# Substitutions in a minibinder against an aminoglycoside phosphotransferase domain-containing protein

Target sequence: MATYTQLNQQEIQKLADNYHLTVAEFEPMDGGNGNSSHLMKTEESSYVLTVCDDKIFDEVFKMGKLLLLLEEHDIPCTRLISQVNSDILTTHSDKPVMLKPYIEGQVHDSLYP

Starting binder sequence: MTVKEFYKEMKNNGFSDEMIKELDFLDEVIEMLIEAWKGMSDEEQNKQAMRAIKVIKKFTEDLFNQ

A model of the two together, with the target as the first chain:
């Protein structure tokens, strides 16, 4: 059963502090089933901050290790942004959180056809 | 390339349903890969998929047999 996570200003800023970012604006965006995503805008760039509502930390940690291995083999892939302490994951209410760059022109209205 | 097509190629390259089930995070990784390949030709996307599948297979083997 998926739960939806909606962040307020204080919560998203606390998460953004892990990346040394200052949140100017944010809004919910469609994160798909089992994820809660927010478009997070700073003075310099925009990001997608995702709370993984239905995954455990160990599974998301394995995901991060796979992404690093793909990068090591020079396979083009969307990259997770590392925290200032070099970790790629943090938590919010015991749910894994990850940060990705927002890519303009990225369309996700695909209904997955 | 779609996520379904990627999984089909994984199965064609020796992944069982059981192996895929153990990689519960895989949907997210595949979506991140396919997103990065937007703008490539179909031929180039297929080449990247084959490369990625080899890496995923090695990762899975290391995960199951330390």

The target was an aminoglycoside phosphotransferase domain-containing protein from Thalassotalea sp. 42_200_T64, possibly a single domain of it. The site comprised a helical surface, where Met63, Leu66, Leu67, Leu69 and Leu70 lay alongside Glu59, Lys62, Lys65 and His73, and the following loop from Asp74 to Thr78. The 66-residue binder met it with its second and third helices.

All structures and binding changes described here are computational predictions rather than experimental observations. Each variant was made from and compared with the current lead, initially the starting design.

## Variant 1: p.Met32Ala + p.Leu33Ala

The double substitution p.Met32Ala + p.Leu33Ala ranked higher and became the current lead. In binder helix 2, Met32 had contacted target Leu67, Thr78, Arg79 and Leu80 and hydrogen-bonded to Thr78 through its backbone, whereas Ala32 only grazed Cys77 and Thr78. Ala33 kept the leucine's contact with target Cys77 but not Leu70. Elsewhere, binder Arg51 gained a hydrogen bond to the backbone of target Asp74. Smaller side chains may have seated the helix more comfortably, but the contacts, mostly lost, did not explain the improvement.

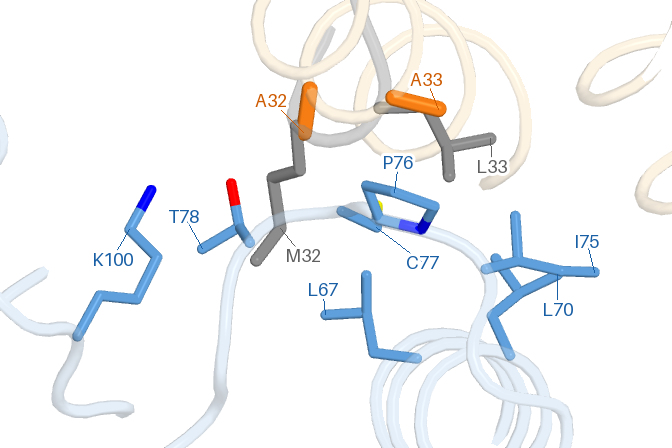
The p.Met32Ala + p.Leu33Ala substitutions, with old side chains in gray, new ones in orange and target residues, including Leu67, Leu70, Cys77 and Thr78, in blue. The close-ups each come from a single predicted structure, whose polar contacts are dashed; the discussion ignores those that don't recur across predictions.

## Variant 2: p.Trp37Ala + p.Arg51Gln

Predicted binding was essentially unchanged by p.Trp37Ala + p.Arg51Gln, and neither substitution was kept. Alanine removed the contact between Trp37, in binder helix 2, and target Pro76, including a hydrogen bond to the proline's backbone. In helix 3, Gln51 still lay against target Ile75 but lacked the arginine's bonds to the backbone of His73 and Asp74. These bonds seemed dispensable, although a new contact between binder Glu28 and target Leu111 may have compensated.

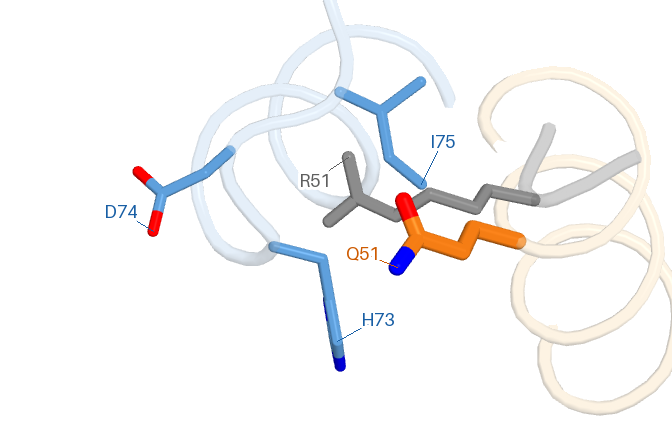
The p.Arg51Gln substitution beside target His73, Asp74 and Ile75.

## Variant 3: p.Val29Ile + p.Ala33Val

With p.Val29Ile + p.Ala33Val, the design ranked about level with the current lead, which was retained. Both helix 2 positions kept their target partners: Met63, Leu66 and Leu67 for residue 29, and Cys77 for residue 33. Somewhat larger hydrophobic side chains apparently fitted without reaching anything new.

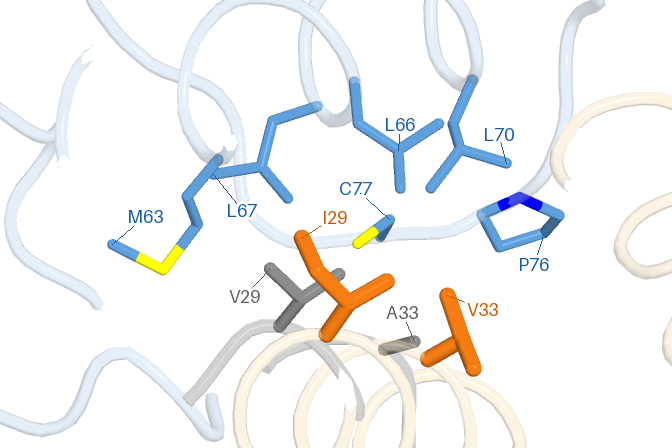
The p.Val29Ile + p.Ala33Val substitutions with target Met63, Leu66, Leu67 and Cys77.

## Variant 4: p.Glu28Pro + p.Arg51Tyr

A predicted gain followed p.Glu28Pro + p.Arg51Tyr, and both were carried forward. In binder helix 2, Pro28 gave up the glutamate's salt bridge to target Lys55, kept Met63 and reached Tyr112. Tyr51 stayed against target Ile75 without the arginine's hydrogen bonds. Binder Leu26 also newly contacted target Met63, and binder Trp37 reached Ile75. Nonpolar packing may have outweighed the lost polar interactions, although neither substitution could be credited alone.

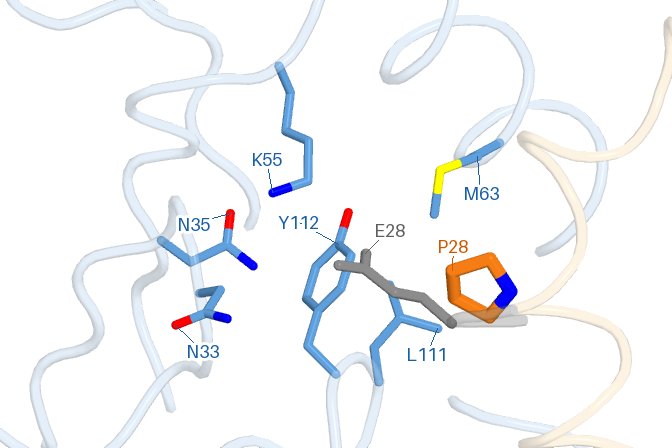
The p.Glu28Pro substitution among target residues including Lys55, Met63, Leu111 and Tyr112.

## Variant 5: p.Met40Gly + p.Leu63Val

The pair p.Met40Gly + p.Leu63Val ranked far lower and was discarded. Met40, in a binder loop, had brushed target Pro76, whereas glycine made no stable contact. In binder helix 3, Val63 still touched target Lys62. The binder shifted, however, separating its Phe25 from target Glu59 and its Leu26 and Pro28 from target Met63. A more flexible loop or valine's weaker helix preference could have been responsible.

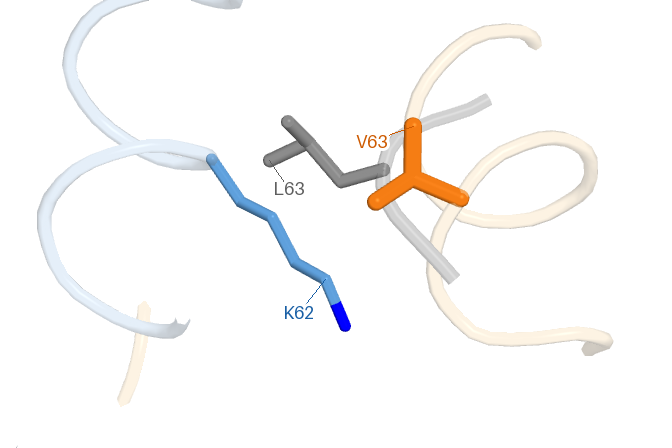
The p.Leu63Val substitution near target Lys62, with the previous binder superimposed on the new pose.

## Variant 6: p.Tyr51Lys

On its own, p.Tyr51Lys made little difference to the ranking and was not adopted. Lysine contacted target Ile75 as tyrosine had, presumably through its aliphatic stem. Binder Gln48 regained contact with target Pro76, while binder Val55 lost Ile75. An aromatic ring thus appeared unnecessary at position 51.

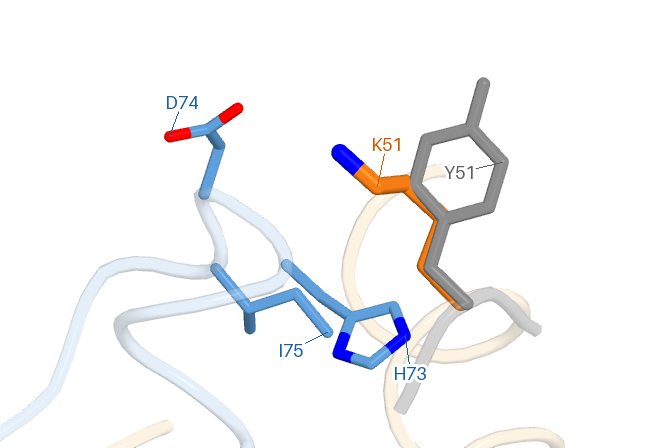
The p.Tyr51Lys substitution next to target His73, Asp74 and Ile75.

## Variant 7: p.Val55Ile + p.Leu63Glu

Neither gain nor loss was predicted for p.Val55Ile + p.Leu63Glu, so the current lead stood. In binder helix 3, Ile55 retained the valine's contacts with target Leu69, Leu70, His73 and Ile75. Glu63 stayed against target Lys62 and added a salt bridge to Lys65. Exposed ion pairs often contribute little because water competes for both charges, which may have applied here.

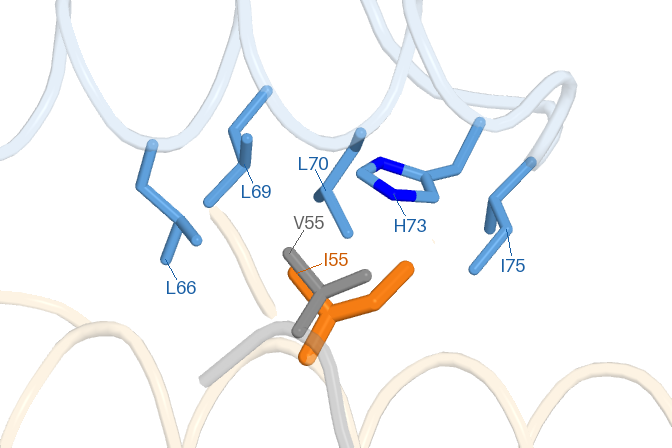
The p.Val55Ile substitution facing target Leu66, Leu69, Leu70, His73 and Ile75.

## Variant 8: p.Pro28Glu + p.Phe59Tyr

Together, p.Pro28Glu + p.Phe59Tyr were expected to hurt binding and were dropped. Binder Glu28 lost the proline's contacts with target Met63 and Tyr112 and only skimmed Leu111. In binder helix 3, Phe59 had spanned target Lys62, Lys65, Leu66 and Leu69, but tyrosine kept only the leucines. Binder Leu26 also parted from target Met63 and Leu66. Either substitution could have loosened the packing by adding a polar group.

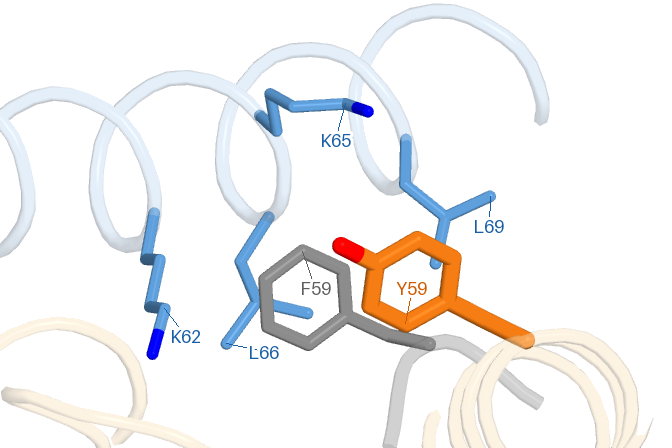
The p.Phe59Tyr substitution with target Lys62, Lys65, Leu66 and Leu69.

## Variant 9: p.Ala32Ser

The single substitution p.Ala32Ser was expected to help and entered the current lead. Binder Ala32 had made only glancing contact with target Cys77, Thr78 and Leu111. Serine hydrogen-bonded to both the backbone and the side chain of Thr78 and rested against Leu111. Its hydroxyl probably satisfied polar groups on the target loop while adding little bulk.

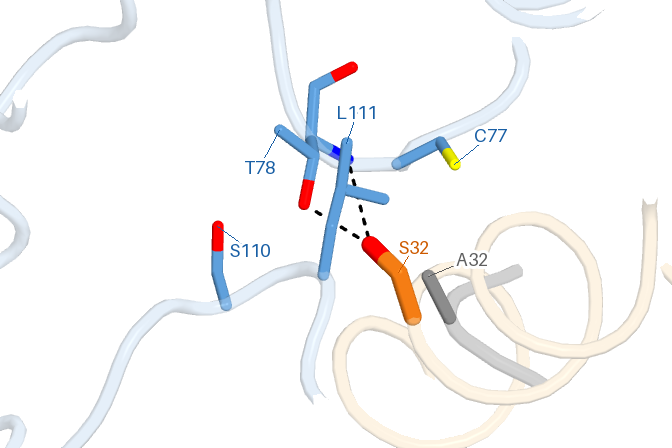
The p.Ala32Ser substitution beside target Cys77, Thr78, Ser110 and Leu111.

## Variant 10: p.Val3Arg

The variant carrying p.Val3Arg ranked higher and replaced the current lead. Position 3 lay in binder helix 1, and neither residue made a persistent contact with the target, so the interface offered no explanation. Arginine favors helices and tolerates solvent better than valine, which might have benefited the binder's own fold.

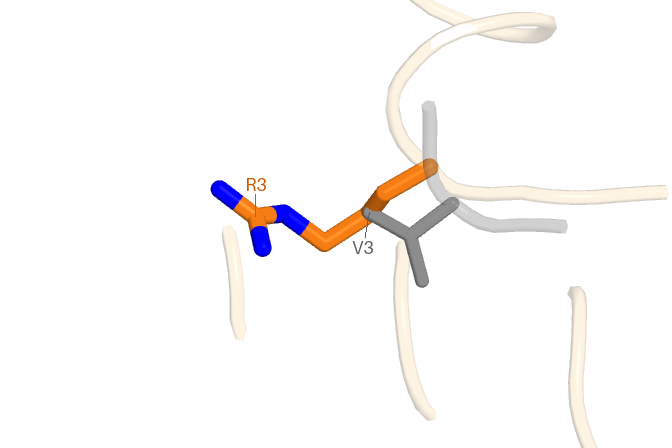
The p.Val3Arg substitution, with no target residue near enough to be shown.

## Variant 11: p.Tyr51Asp

Introducing p.Tyr51Asp gave a predicted loss, and tyrosine was retained. Aspartate still touched target Ile75, while binder Pro28 exchanged target Pro113 for Tyr112 and binder Gln48 gained Pro76. These changes did not clearly account for the result. Since lysine had been tolerated, a plausible cause was a short, negatively charged side chain beside hydrophobic Ile75 and near target Asp74.

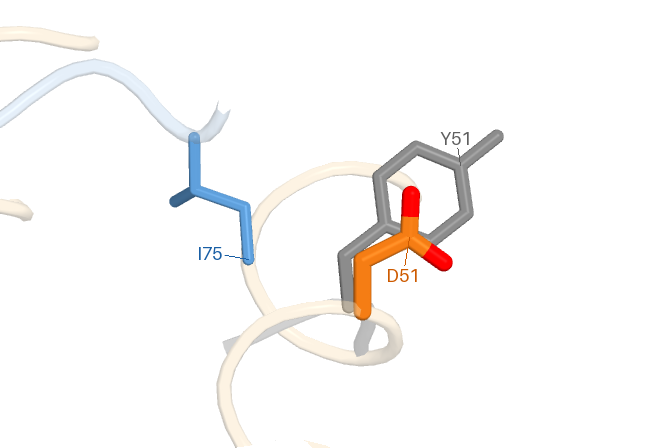
The p.Tyr51Asp substitution against target Ile75.

## Variant 12: p.Phe25Lys + p.Ala36Ile

A large predicted loss accompanied p.Phe25Lys + p.Ala36Ile, which was rejected. In binder helix 2, Phe25 had lain against target Glu59 and Lys62, and Ala36 against Pro76. The variant could not be placed reliably on the target, leaving its contacts unknown. Lys25 might have been repelled by target Lys62, or Ile36 might have crowded Pro76.

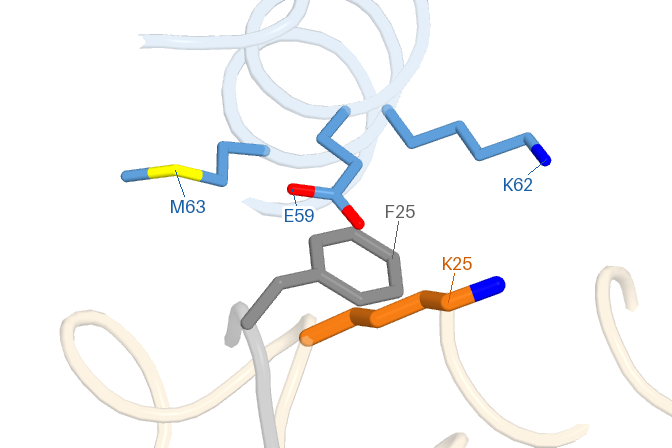
The p.Phe25Lys substitution near target Glu59, Lys62 and Met63, with the variant overlaid on the earlier design's pose.

## Variant 13: p.Phe25Ala + p.Val55Pro

The combination p.Phe25Ala + p.Val55Pro ranked much lower and was set aside. No dependable binding geometry emerged. Alanine removed the ring that had covered target Glu59 and Lys62, while proline replaced a valine nestled among target Leu69, Leu70, His73 and Ile75. Lost packing and distortion of binder helix 3 were both plausible causes, which this variant could not separate.

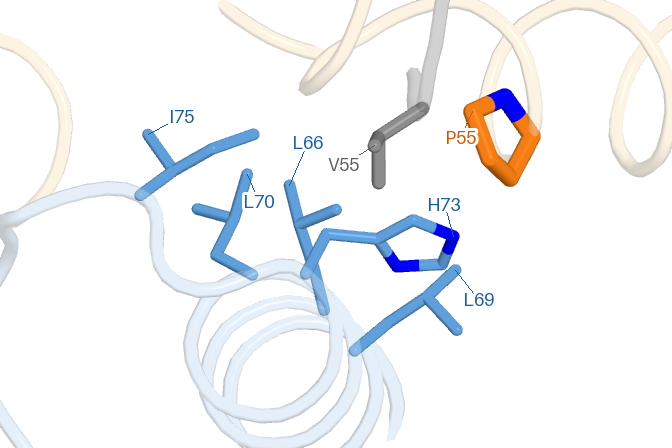
The p.Val55Pro substitution near target Leu69, Leu70, His73 and Ile75, with the variant overlaid on the earlier design's pose.

## Variant 14: p.Val55Pro

Alone, p.Val55Pro was expected to hurt binding severely and was not kept. Proline retained target Leu69 and His73 but lost Leu70 and Ile75, and binder Ala33 left target Cys77. Lacking an amide hydrogen, proline probably disrupted helix 3 where valine and isoleucine had both fitted. It was sufficient for a large predicted loss, so the effect of p.Phe25Ala remained unresolved.

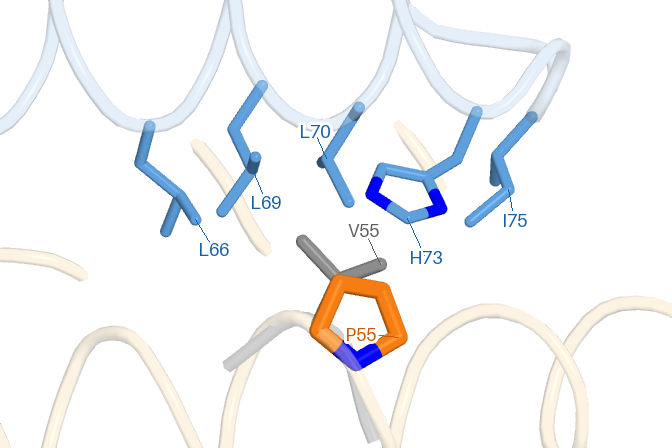
The p.Val55Pro substitution with target Leu66, Leu69, Leu70, His73 and Ile75.

## Variant 15: p.Leu26Glu + p.Phe59Gln

The design bearing p.Leu26Glu + p.Phe59Gln ranked far below the current lead and was discarded. In binder helix 2, Glu26 kept the leucine's contacts with target Met63 and Leu66 and added Lys62. Gln59 retained only Leu69 among the phenylalanine's target partners. Binder Phe25, Ala33 and Val55 also lost target Lys62, Cys77 and Leu70, respectively. A charge against hydrophobic residues, removal of the ring, or both may have been the cause.

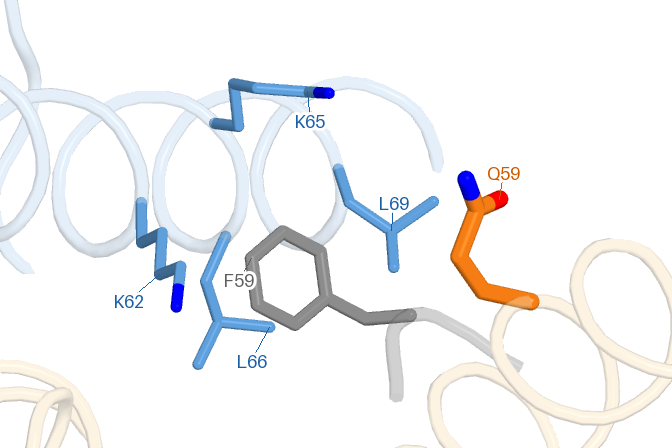
The p.Phe59Gln substitution opposite target Lys62, Lys65, Leu66 and Leu69.

## Variant 16: p.Phe59Ile

For p.Phe59Ile the predicted loss was large, and phenylalanine stayed. Isoleucine reached target Lys65 and Leu66 but not Lys62 or Leu69, and binder Val55 lost target Ile75. Hydrophobicity alone thus seemed insufficient. Consistent with the tyrosine and glutamine variants, the site appeared to suit a broad, nonpolar ring spanning the leucines and the lysine stems.

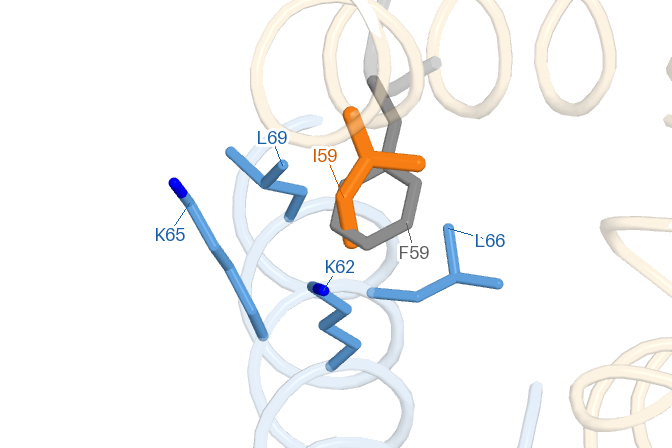
The p.Phe59Ile substitution alongside target Lys62, Lys65, Leu66 and Leu69.

## Final design: p.Val3Arg + p.Glu28Pro + p.Met32Ser + p.Leu33Ala + p.Arg51Tyr

Variant 10 was the best design overall. It ranked far higher than the starting binder, and its interface was predicted with confidence.

Final binder sequence: MTRKEFYKEMKNNGFSDEMIKELDFLDPVIESAIEAWKGMSDEEQNKQAMYAIKVIKKFTEDLFNQ

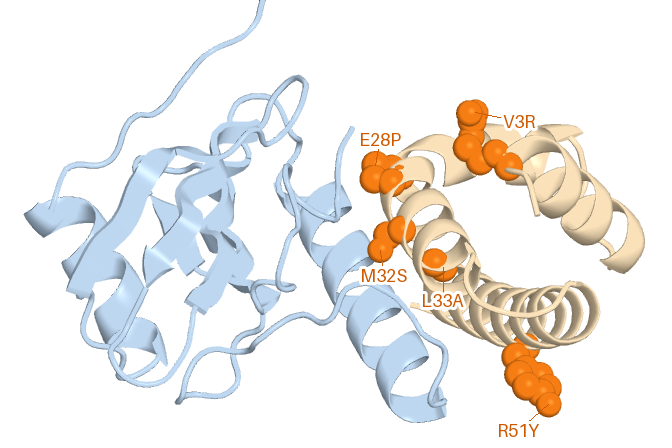
The whole final complex, with the target in pale blue, the binder in pale orange and side chains that differ from the start as orange spheres.

The predictions favored a largely nonpolar face formed by binder helices 2 and 3. The clearest preference was for phenylalanine at position 59, across target Lys62, Lys65, Leu66 and Leu69. Binder Leu26, Val29, Val55 and Ile56 covered the target's hydrophobic helical surface, flanked by binder Phe25 and Leu63, and isoleucine appeared acceptable at positions 29 and 55. Proline at 28 belonged to a favorable pair, although it was never tested alone.

Along the target loop, the predictions favored small binder residues, particularly serine at 32 to hydrogen-bond with target Thr78, accompanied by Ala33 and Ala36. Position 51 accepted tyrosine or lysine against target Ile75, and arginine was preferred to valine at position 3, outside the interface. The substitutions to avoid, on the evidence of single changes, were aspartate at 51, proline at 55 and isoleucine at 59. Paired changes also argued, less specifically, against replacing Phe25, placing a charge at 26, enlarging Ala36, adding polarity at 59, or combining glycine at 40 with valine at 63.